Target, the AraC/XylS-type helix-turn-helix domain of the transcriptional activator EutR from Salmonella typhimurium: SRAREYVLENMSEPLTVLDLCNQLHVSRRTLQNAFHAILGIGPNAWLKRIRLNAVRRELISPWSQSATVKDAAMQWGFWHLGQFATDYQQLFAEKPSLTLHQ

Starting binder, a nanobody (VHH) of 125 residues: EVQLQASGGGFVQPGGSLRLSCAASGYAFILFSIGWFRQAPGKEREFVSAIDTFPDPVTYYADSVKGRFTISRDNSKNTVYLQMNSLRAEDTATYYCAPTLGGGEGLSASNVKYWGQGTQVTVSS

Predicted starting complex, target first:
């Protein structure tokens, strides 16, 4: 669908809750209610999780063009690297540097 | 608004095969990772396999099913499939598909908020 195409075209750039509302033709409240009912988290938390997963996939990949944790995090919209590392460790139970050097 | 329907279960002998289907509607297929989970009698639901949608359609498998089960998706039918080969008695369970958080902790049944009806798989001689 058009919504799927939009998200795929913007995967290397941060997506926002507003972007999702516009592409799915729903209000922010409707989107938040659906996300909480279905996933148990809101759209902002979901988007952050998607970006953290994308960083992890890049750090694991032997084909990655990003040579450092900093480069991978910034590519996916994480500008505060201390906070990123905390969030990453909370989600994956390991530091991003360990993921990179495995 | 979001509906996930698991089907395709049945009775099969050890070594046999089954293909489960998870038909999705609404936001579940477009945005969310879809996972398969199973529950044997008297046990907790456990992760079997999942397929992410974004950024890439990455697949995940529990160690107990790697090499035997294959997850896939067909965007034209809004359906996720679980091909189960080389079935064993230990695979006997009710199988559920569910939207998941994706990636790491999204592979745990404890993180699933919405459960549809399951489909029974029985592997017995």
């Amino acid at each position: 669908s058009r919504a799927r195409e939009y998200v795929l075209e913007n995967m290397s750039e941060p997506l926002t809750v507003l972007d999702l509302c516009n592409q799915l033709h729903v209000s922010r409240r409707t989107l938040q209610n659906a996300f909480h009912a279905i996933l148990g988290i809101g759209p902002n938390a979901w988007l952050k999780r998607i970006r953290l997963n994308a960083v992890r996939r890049e750090l694991i990949s032997p084909w990655s063009q990003s040579a450092t944790v900093k480069d991978a995090a910034m590519q996916w919209g994480f500008w505060h690297l201390g906070q990123f590392a905390t969030d990453y460790q909370q989600l994956f139970a390991e530091k991003p540097s360990l993921t990179l050097h495995q | 608004e979001v509906q996930l329907q698991a089907s395709g279960g049945g009775f099969v002998q050890p070594g046999g095969s089954l293909r489960l289907s998870c038909a999705a509607s609404g936001y579940a297929f477009i945005l969310f990772s879809i996972g398969w989970f199973r529950q044997a009698p008297g046990k907790e639901r456990e992760f079997v396999s999942a397929i992410d949608t974004f950024p890439d359609p990455v697949t995940y498998y529990a160690d107990s099913v790697k090499g035997r089960f294959t997850i896939s998706r067909d965007n034209s039918k809004n359906t996720v499939y679980l091909q189960m080969n080389s079935l064993r008695a230990e695979d006997t369970a009710t199988y559920y598909c569910a939207p998941t958080l994706g990636g790491g902790e999204g592979l745990s049944a404890s993180n699933v908020k919405y459960w549809g009806q399951g489909t029974q798989v029985t592997v017995s001689s």

The site was largely helical. In the starting model, the binder's CDR1 loop covered a hydrophobic patch including target Phe35, Ile38, Leu39 and Trp46. CDR2 reached target Val7, Met11 and Arg57, while CDR3 lay against Ile38 through Ile41, Arg49 and Leu91. Numbering is sequential along each chain and follows no antibody scheme.

All structures were computed, and every statement about binding rested on scoring those predicted interfaces rather than on measurement. Each mutation was made in the working design, the best up to that point, and was carried forward only where stated.

## Variant 1: Phe54Met

Phe54 in CDR2 rested against target Val7 and Met11. The Phe54Met form was predicted to grip the target less tightly. It could not be placed reliably, so a preference for a rigid ring over a flexible chain remained an inference.

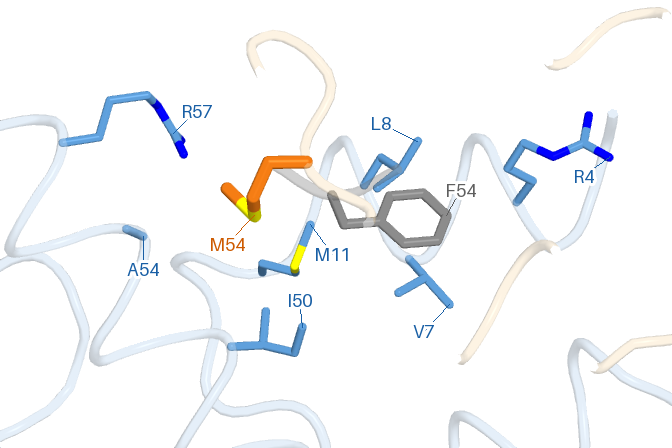
Phe54Met, with the old side chain in gray, the new one in orange and target residues, including Val7 and Met11, in blue. Throughout, dashed lines are the polar contacts of just the one model drawn; the text counts only contacts that most of the models share.

## Variant 2: Asn111Leu

Asn111 in CDR3 only grazed target Leu39. The computed verdict on Asn111Leu was an impaired binder. No dependable model of the complex emerged, leaving the cause unknown.

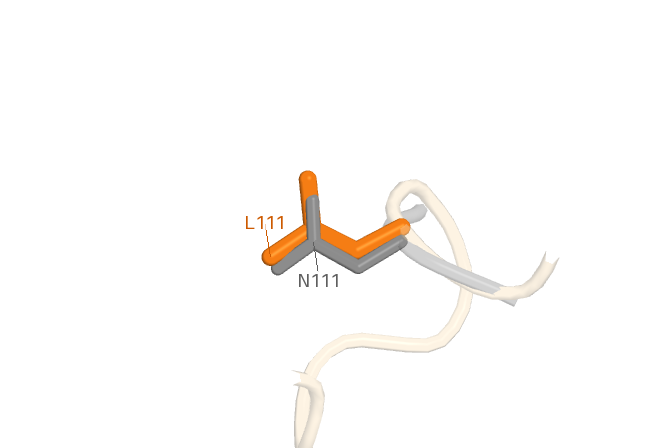
Asn111Leu superimposed on the earlier pose, with no target residue near enough to draw.

## Variant 3: Ala28Leu

Ala28 in CDR1 had no consistent contact with the target. With Ala28Leu in place, the binder was predicted to bind more tightly, and this became the working design. Leu28 reached target Phe35, although binder Glu105 left target Leu91. The longer side chain probably buried hydrophobic surface that alanine could not reach.

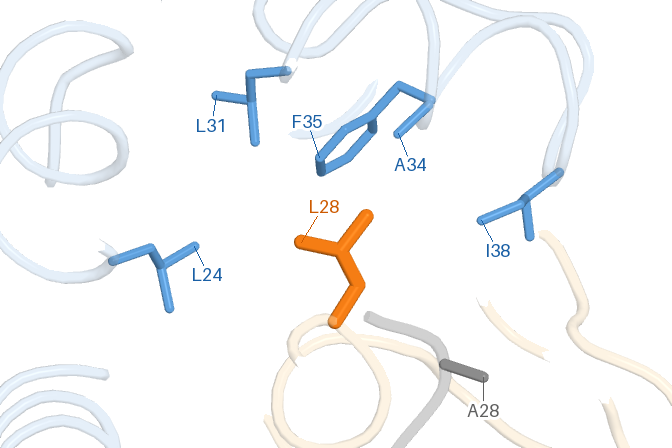
Ala28Leu near target Leu24, Ala34 and Phe35.

## Variant 4: Pro99Val

Pro99 in CDR3 lay against target Ile38. The Pro99Val form had a weaker predicted grip. Valine still met Ile38, but binder Ile30 left target Leu8, and binder Asn75 and Asn78 lost hydrogen bonds to target Arg4. Proline's constrained backbone may have helped to orient the whole binder.

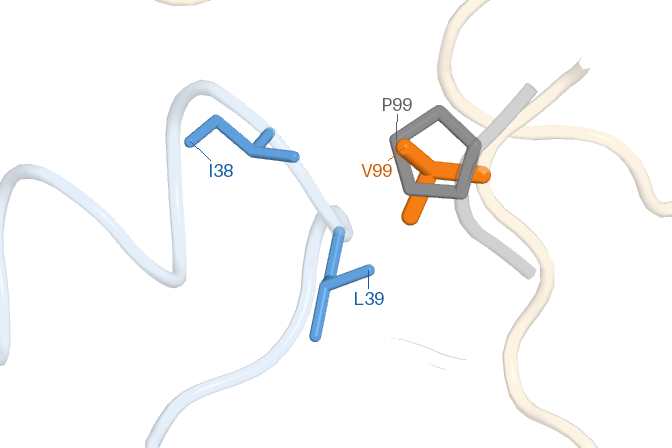
Pro99Val beside target Ile38 and Leu39.

## Variant 5: Lys113Val

Lys113 in CDR3 contacted target Ile38, Leu39 and Gly40. Lys113Val was computed to give a roughly equivalent binder, and lysine was retained. Valine kept the same partners, and binder Leu28 gained target Ala34. The positive charge therefore appeared dispensable.

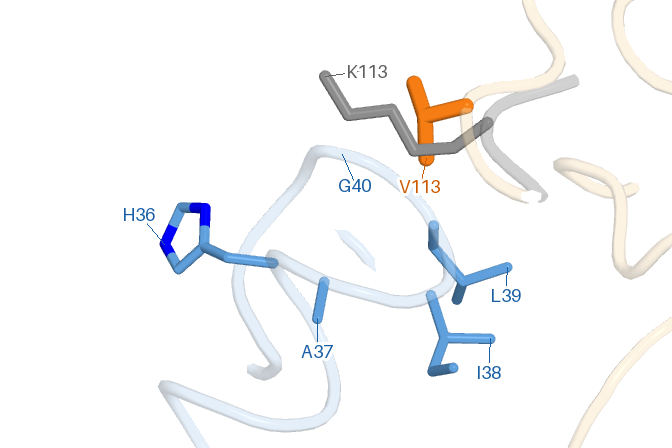
Lys113Val beside target His36 through Gly40.

## Variant 6: Ile30Pro

Ile30 in CDR1 touched target Arg4 and Leu8. Once Ile30Pro was introduced, predicted binding tightened, and the mutation joined the working design. Pro30 met target Ser1, binder Leu28 gained target Ala34, and binder Leu31 exchanged target Phe35 for Ala3 and Arg4. Binder Pro55 lost target Trp76, and binder Asn75 its backbone hydrogen bond to Arg4. Proline may have settled CDR1 into a shape whose fit outweighed these losses.

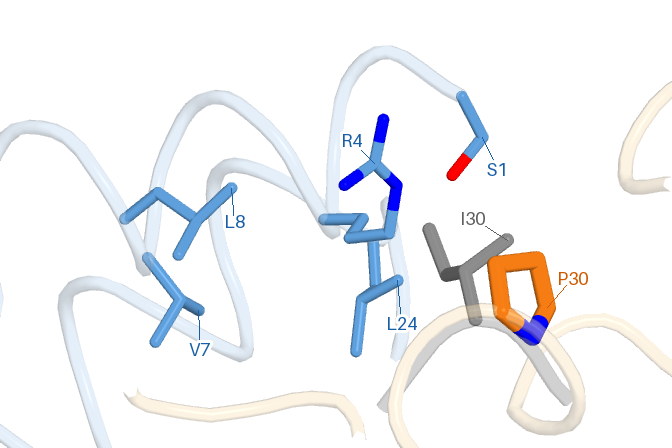
Ile30Pro near target Ser1, Arg4 and Leu8.

## Variant 7: Leu28Ser

Leu28 in CDR1 now sat against target Ala34 and Phe35. The Leu28Ser form was predicted to hold the target far less tightly. Serine merely brushed target Leu24, while binder Tyr27 and Leu31 lost target Val26 and Arg4, respectively. Like the comparison with alanine, this suggested that the patch rewarded nonpolar bulk.

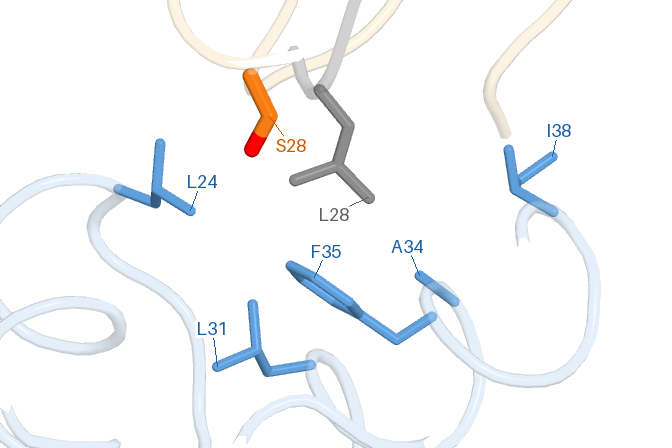
Leu28Ser near target Leu24, Ala34 and Phe35.

## Variant 8: Pro55Tyr

Pro55 in CDR2 contacted target Met11, Ala54 and Arg57. The prediction for Pro55Tyr was an impaired binder. Tyrosine kept these partners, reached target Ile50 and hydrogen-bonded to its backbone, but binder Thr53 and Phe54 lost target Arg4. Disturbing the neighboring residues probably cost more than the new contacts returned.

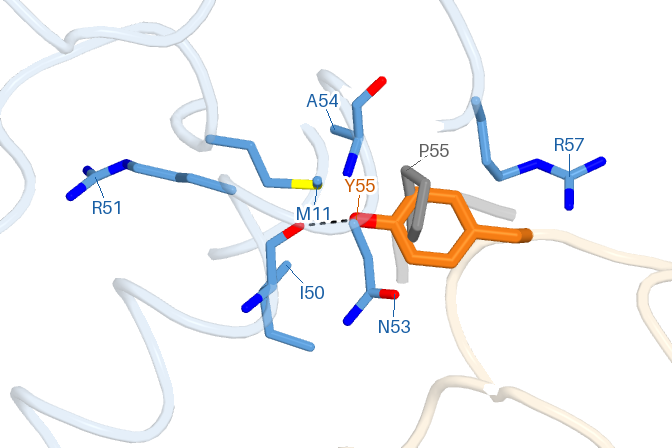
Pro55Tyr among target Met11, Ile50, Ala54 and Arg57.

## Variant 9: Asp56Ile

Asp56 in CDR2 formed a salt bridge with target Arg57. With Asp56Ile, the binder was expected to bind more loosely. Isoleucine found no lasting partner, and binder Pro55 also lost Arg57. Removal of the complementary charge was the likely cause.

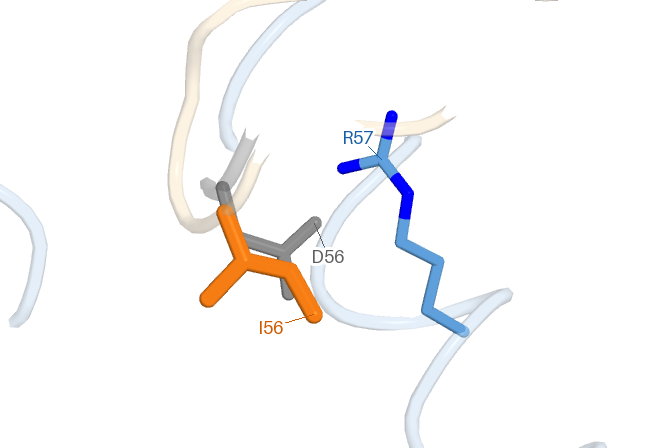
Asp56Ile near target Arg57.

## Variant 10: Pro99Trp

Pro99 in CDR3 still rested on target Ile38. The Pro99Trp form had a much weaker modelled grip. Tryptophan made no stable target contact, although binder Tyr114, Leu101 and Glu105 gained interactions, the last a salt bridge with target Arg49. Binder Phe54 lost target Arg4 and Leu8, and binder Val58 lost target Arg57. As with valine, replacing this proline seemed to unsettle distant parts of the interface.

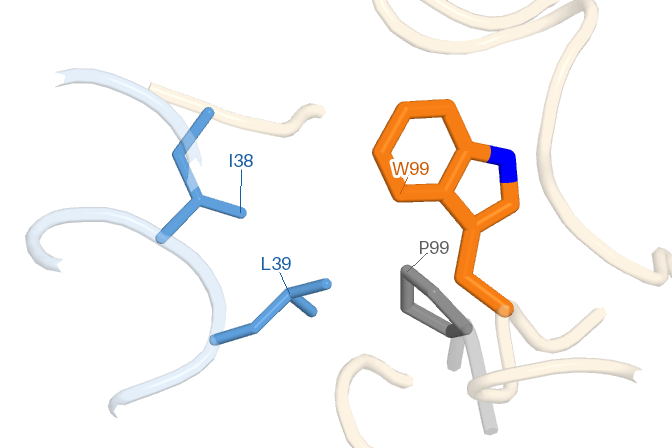
Pro99Trp near target Ile38 and Leu39.

## Variant 11: Phe54Glu

Phe54 in CDR2 by now lay among target Arg4, Val7, Leu8, Met11, Trp46 and Ile50. Phe54Glu was computed to give a severely impaired binder. Glutamate only skimmed Arg4 and Leu8, binder Pro55 traded target Met11 and Ala54 for Leu8, and binder Leu28 lost target Ala34. A carboxylate was probably too costly to bury in this mostly nonpolar pocket, despite the nearby arginine.

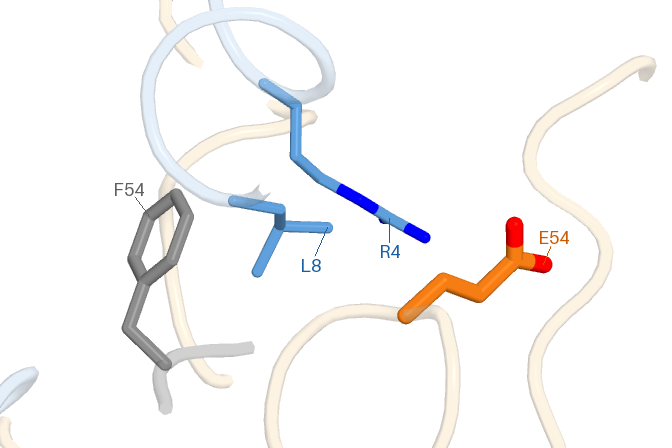
Phe54Glu near target Arg4 and Leu8.

## Variant 12: Leu101Tyr

Leu101 in CDR3 touched target Leu39, Ile41 and Arg49, with a backbone hydrogen bond to Arg49. Once Leu101Tyr was made, the binder was predicted to bind more tightly, and the mutation was carried forward. Tyrosine gave up Leu39 and the hydrogen bond but reached target Leu91, whose backbone also hydrogen-bonded to that of binder Glu105. The longer aromatic side chain plausibly anchored CDR3 by spanning from Ile41 to Leu91.

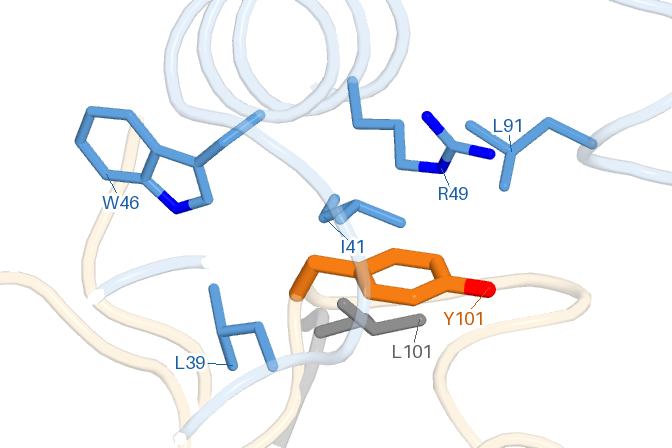
Leu101Tyr among target Leu39, Ile41, Arg49 and Leu91.

## Variant 13: Thr53Pro

Thr53 in CDR2 leaned on target Arg4. The Thr53Pro form was predicted to grip far less tightly. Proline scarcely reached Arg4, binder Phe54 lost target Arg4 and Trp46, and binder Pro55 lost target Asn53. Proline probably distorted CDR2, and new CDR1 contacts with target Arg4 and Val7 did not compensate.

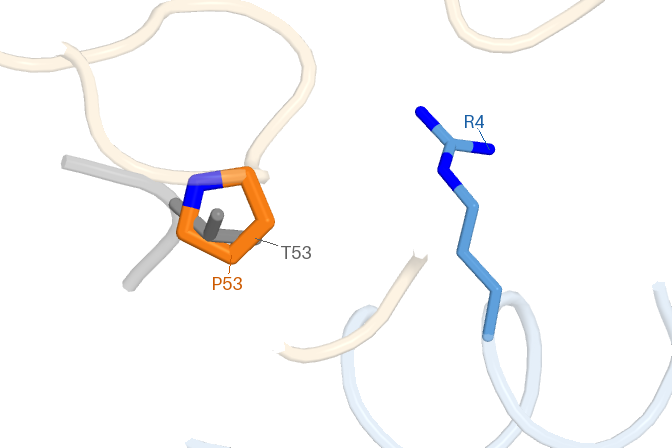
Thr53Pro near target Arg4.

## Variant 14: Gly104Ser

Gly104 in CDR3 made only marginal contact with target Leu91 and Phe92. The modelled verdict on Gly104Ser was a poorer binder. Serine had no regular partner, the backbone bond from binder Glu105 to Leu91 disappeared, and binder Pro55 left target Asn53. The loop may have needed glycine's conformational freedom.

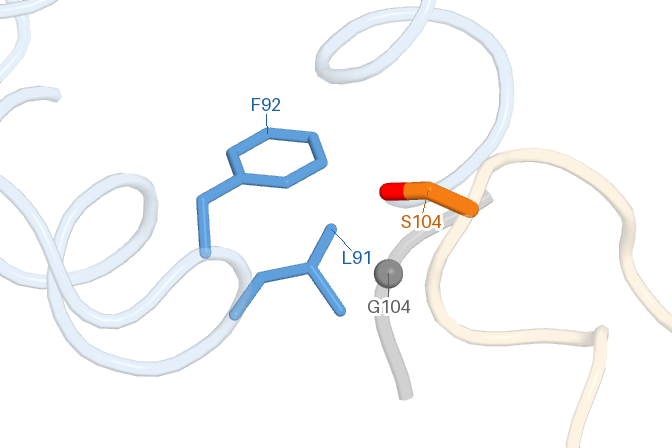
Gly104Ser near target Leu91 and Phe92.

## Variant 15: Gly106Trp

Gly106 in CDR3 lightly brushed target Leu91. With Gly106Trp in place, predicted binding loosened. Tryptophan reached target Arg56 and Phe92, and binder Tyr101 gained hydrogen bonds to target Arg49 and Asn53. However, binder Glu105 lost both its packing and its backbone bond with Leu91, and binder Lys113 lost target Ile38. Accommodating the large ring apparently displaced more useful interactions.

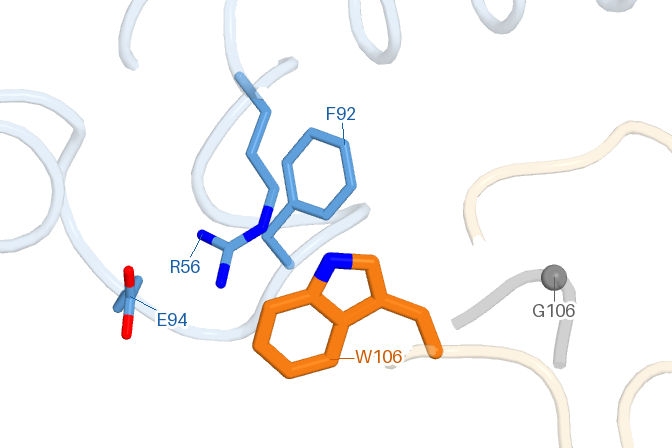
Gly106Trp near target Arg56, Phe92 and Glu94.

## Variant 16: Asp52Arg

Asp52 in CDR2 formed a salt bridge with target Arg57. The Asp52Arg form was expected to grip the target far more weakly. Its placement was too uncertain to assign contacts, but repulsion between the arginines was a plausible cause.

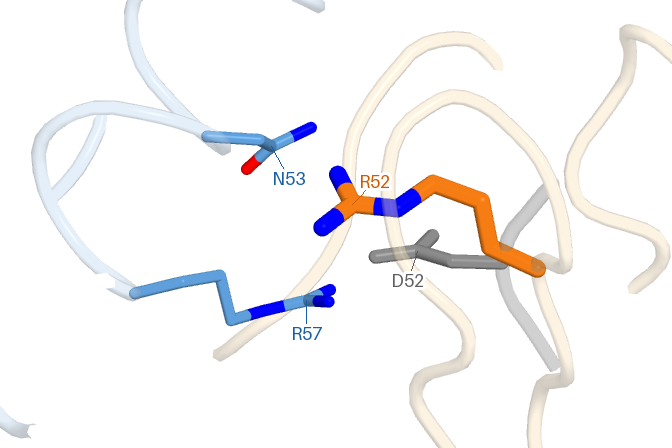
Asp52Arg superimposed on the earlier pose, near target Asn53 and Arg57.

## Variant 17: Lys113Met

Lys113 in CDR3 still lay along target Ile38, Leu39 and Gly40. Lys113Met was computed to give an impaired binder. Methionine preserved those contacts, while binder Glu105 lost its packing against target Leu91. Because uncharged valine had been tolerated in an earlier working design, neither charge nor the local contacts readily explained the result.

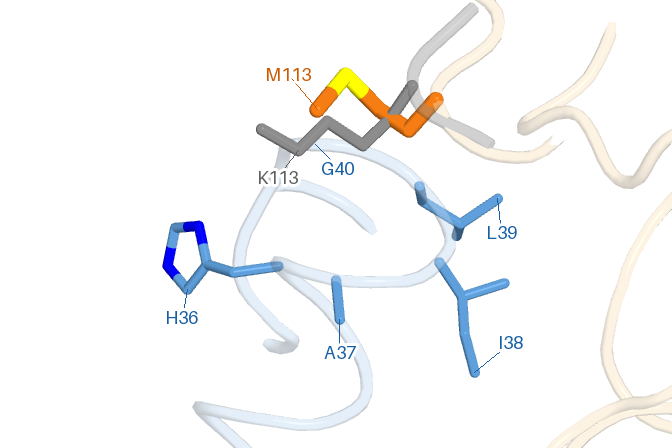
Lys113Met beside target His36 through Gly40.

## Final design

The best design combined Ala28Leu, Ile30Pro and Leu101Tyr. Its interface was modelled with confidence, and it was predicted to bind far better than the starting nanobody.

Final sequence: EVQLQASGGGFVQPGGSLRLSCAASGYLFPLFSIGWFRQAPGKEREFVSAIDTFPDPVTYYADSVKGRFTISRDNSKNTVYLQMNSLRAEDTATYYCAPTYGGGEGLSASNVKYWGQGTQVTVSS

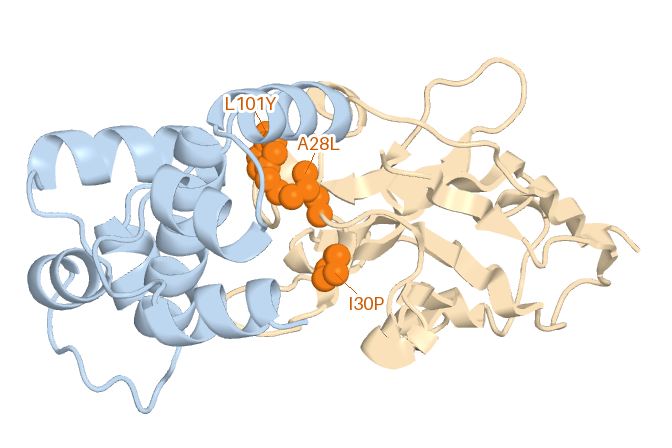
The final complex, with the target in pale blue, the binder in pale orange and the mutated side chains as orange spheres.

## What the predictions favored

The predictions favored hydrophobic or aromatic anchors in each binder loop: leucine at 28 against target Ala34 and Phe35, phenylalanine at 54 in the pocket around target Val7, Met11 and Trp46, and tyrosine at 101 across target Ile41, Arg49 and Leu91. They also favored acidic side chains at binder positions 52 and 56, facing target Arg57. Binder Tyr27, Leu31 and Phe32 supplied further packing but were not varied.

Loop shape appeared to matter as well. In the binder, the models preferred proline at 30, 55 and 99, threonine over proline at 53, and glycine at 104 and 106. Position 113 accepted lysine or valine better than methionine, and 111 fared better as asparagine than as leucine. The predictions argued against shrinking the anchors at 28 and 54 or making them polar, removing or reversing the charge opposite target Arg57, and adding large rings whose new contacts came at the expense of established ones.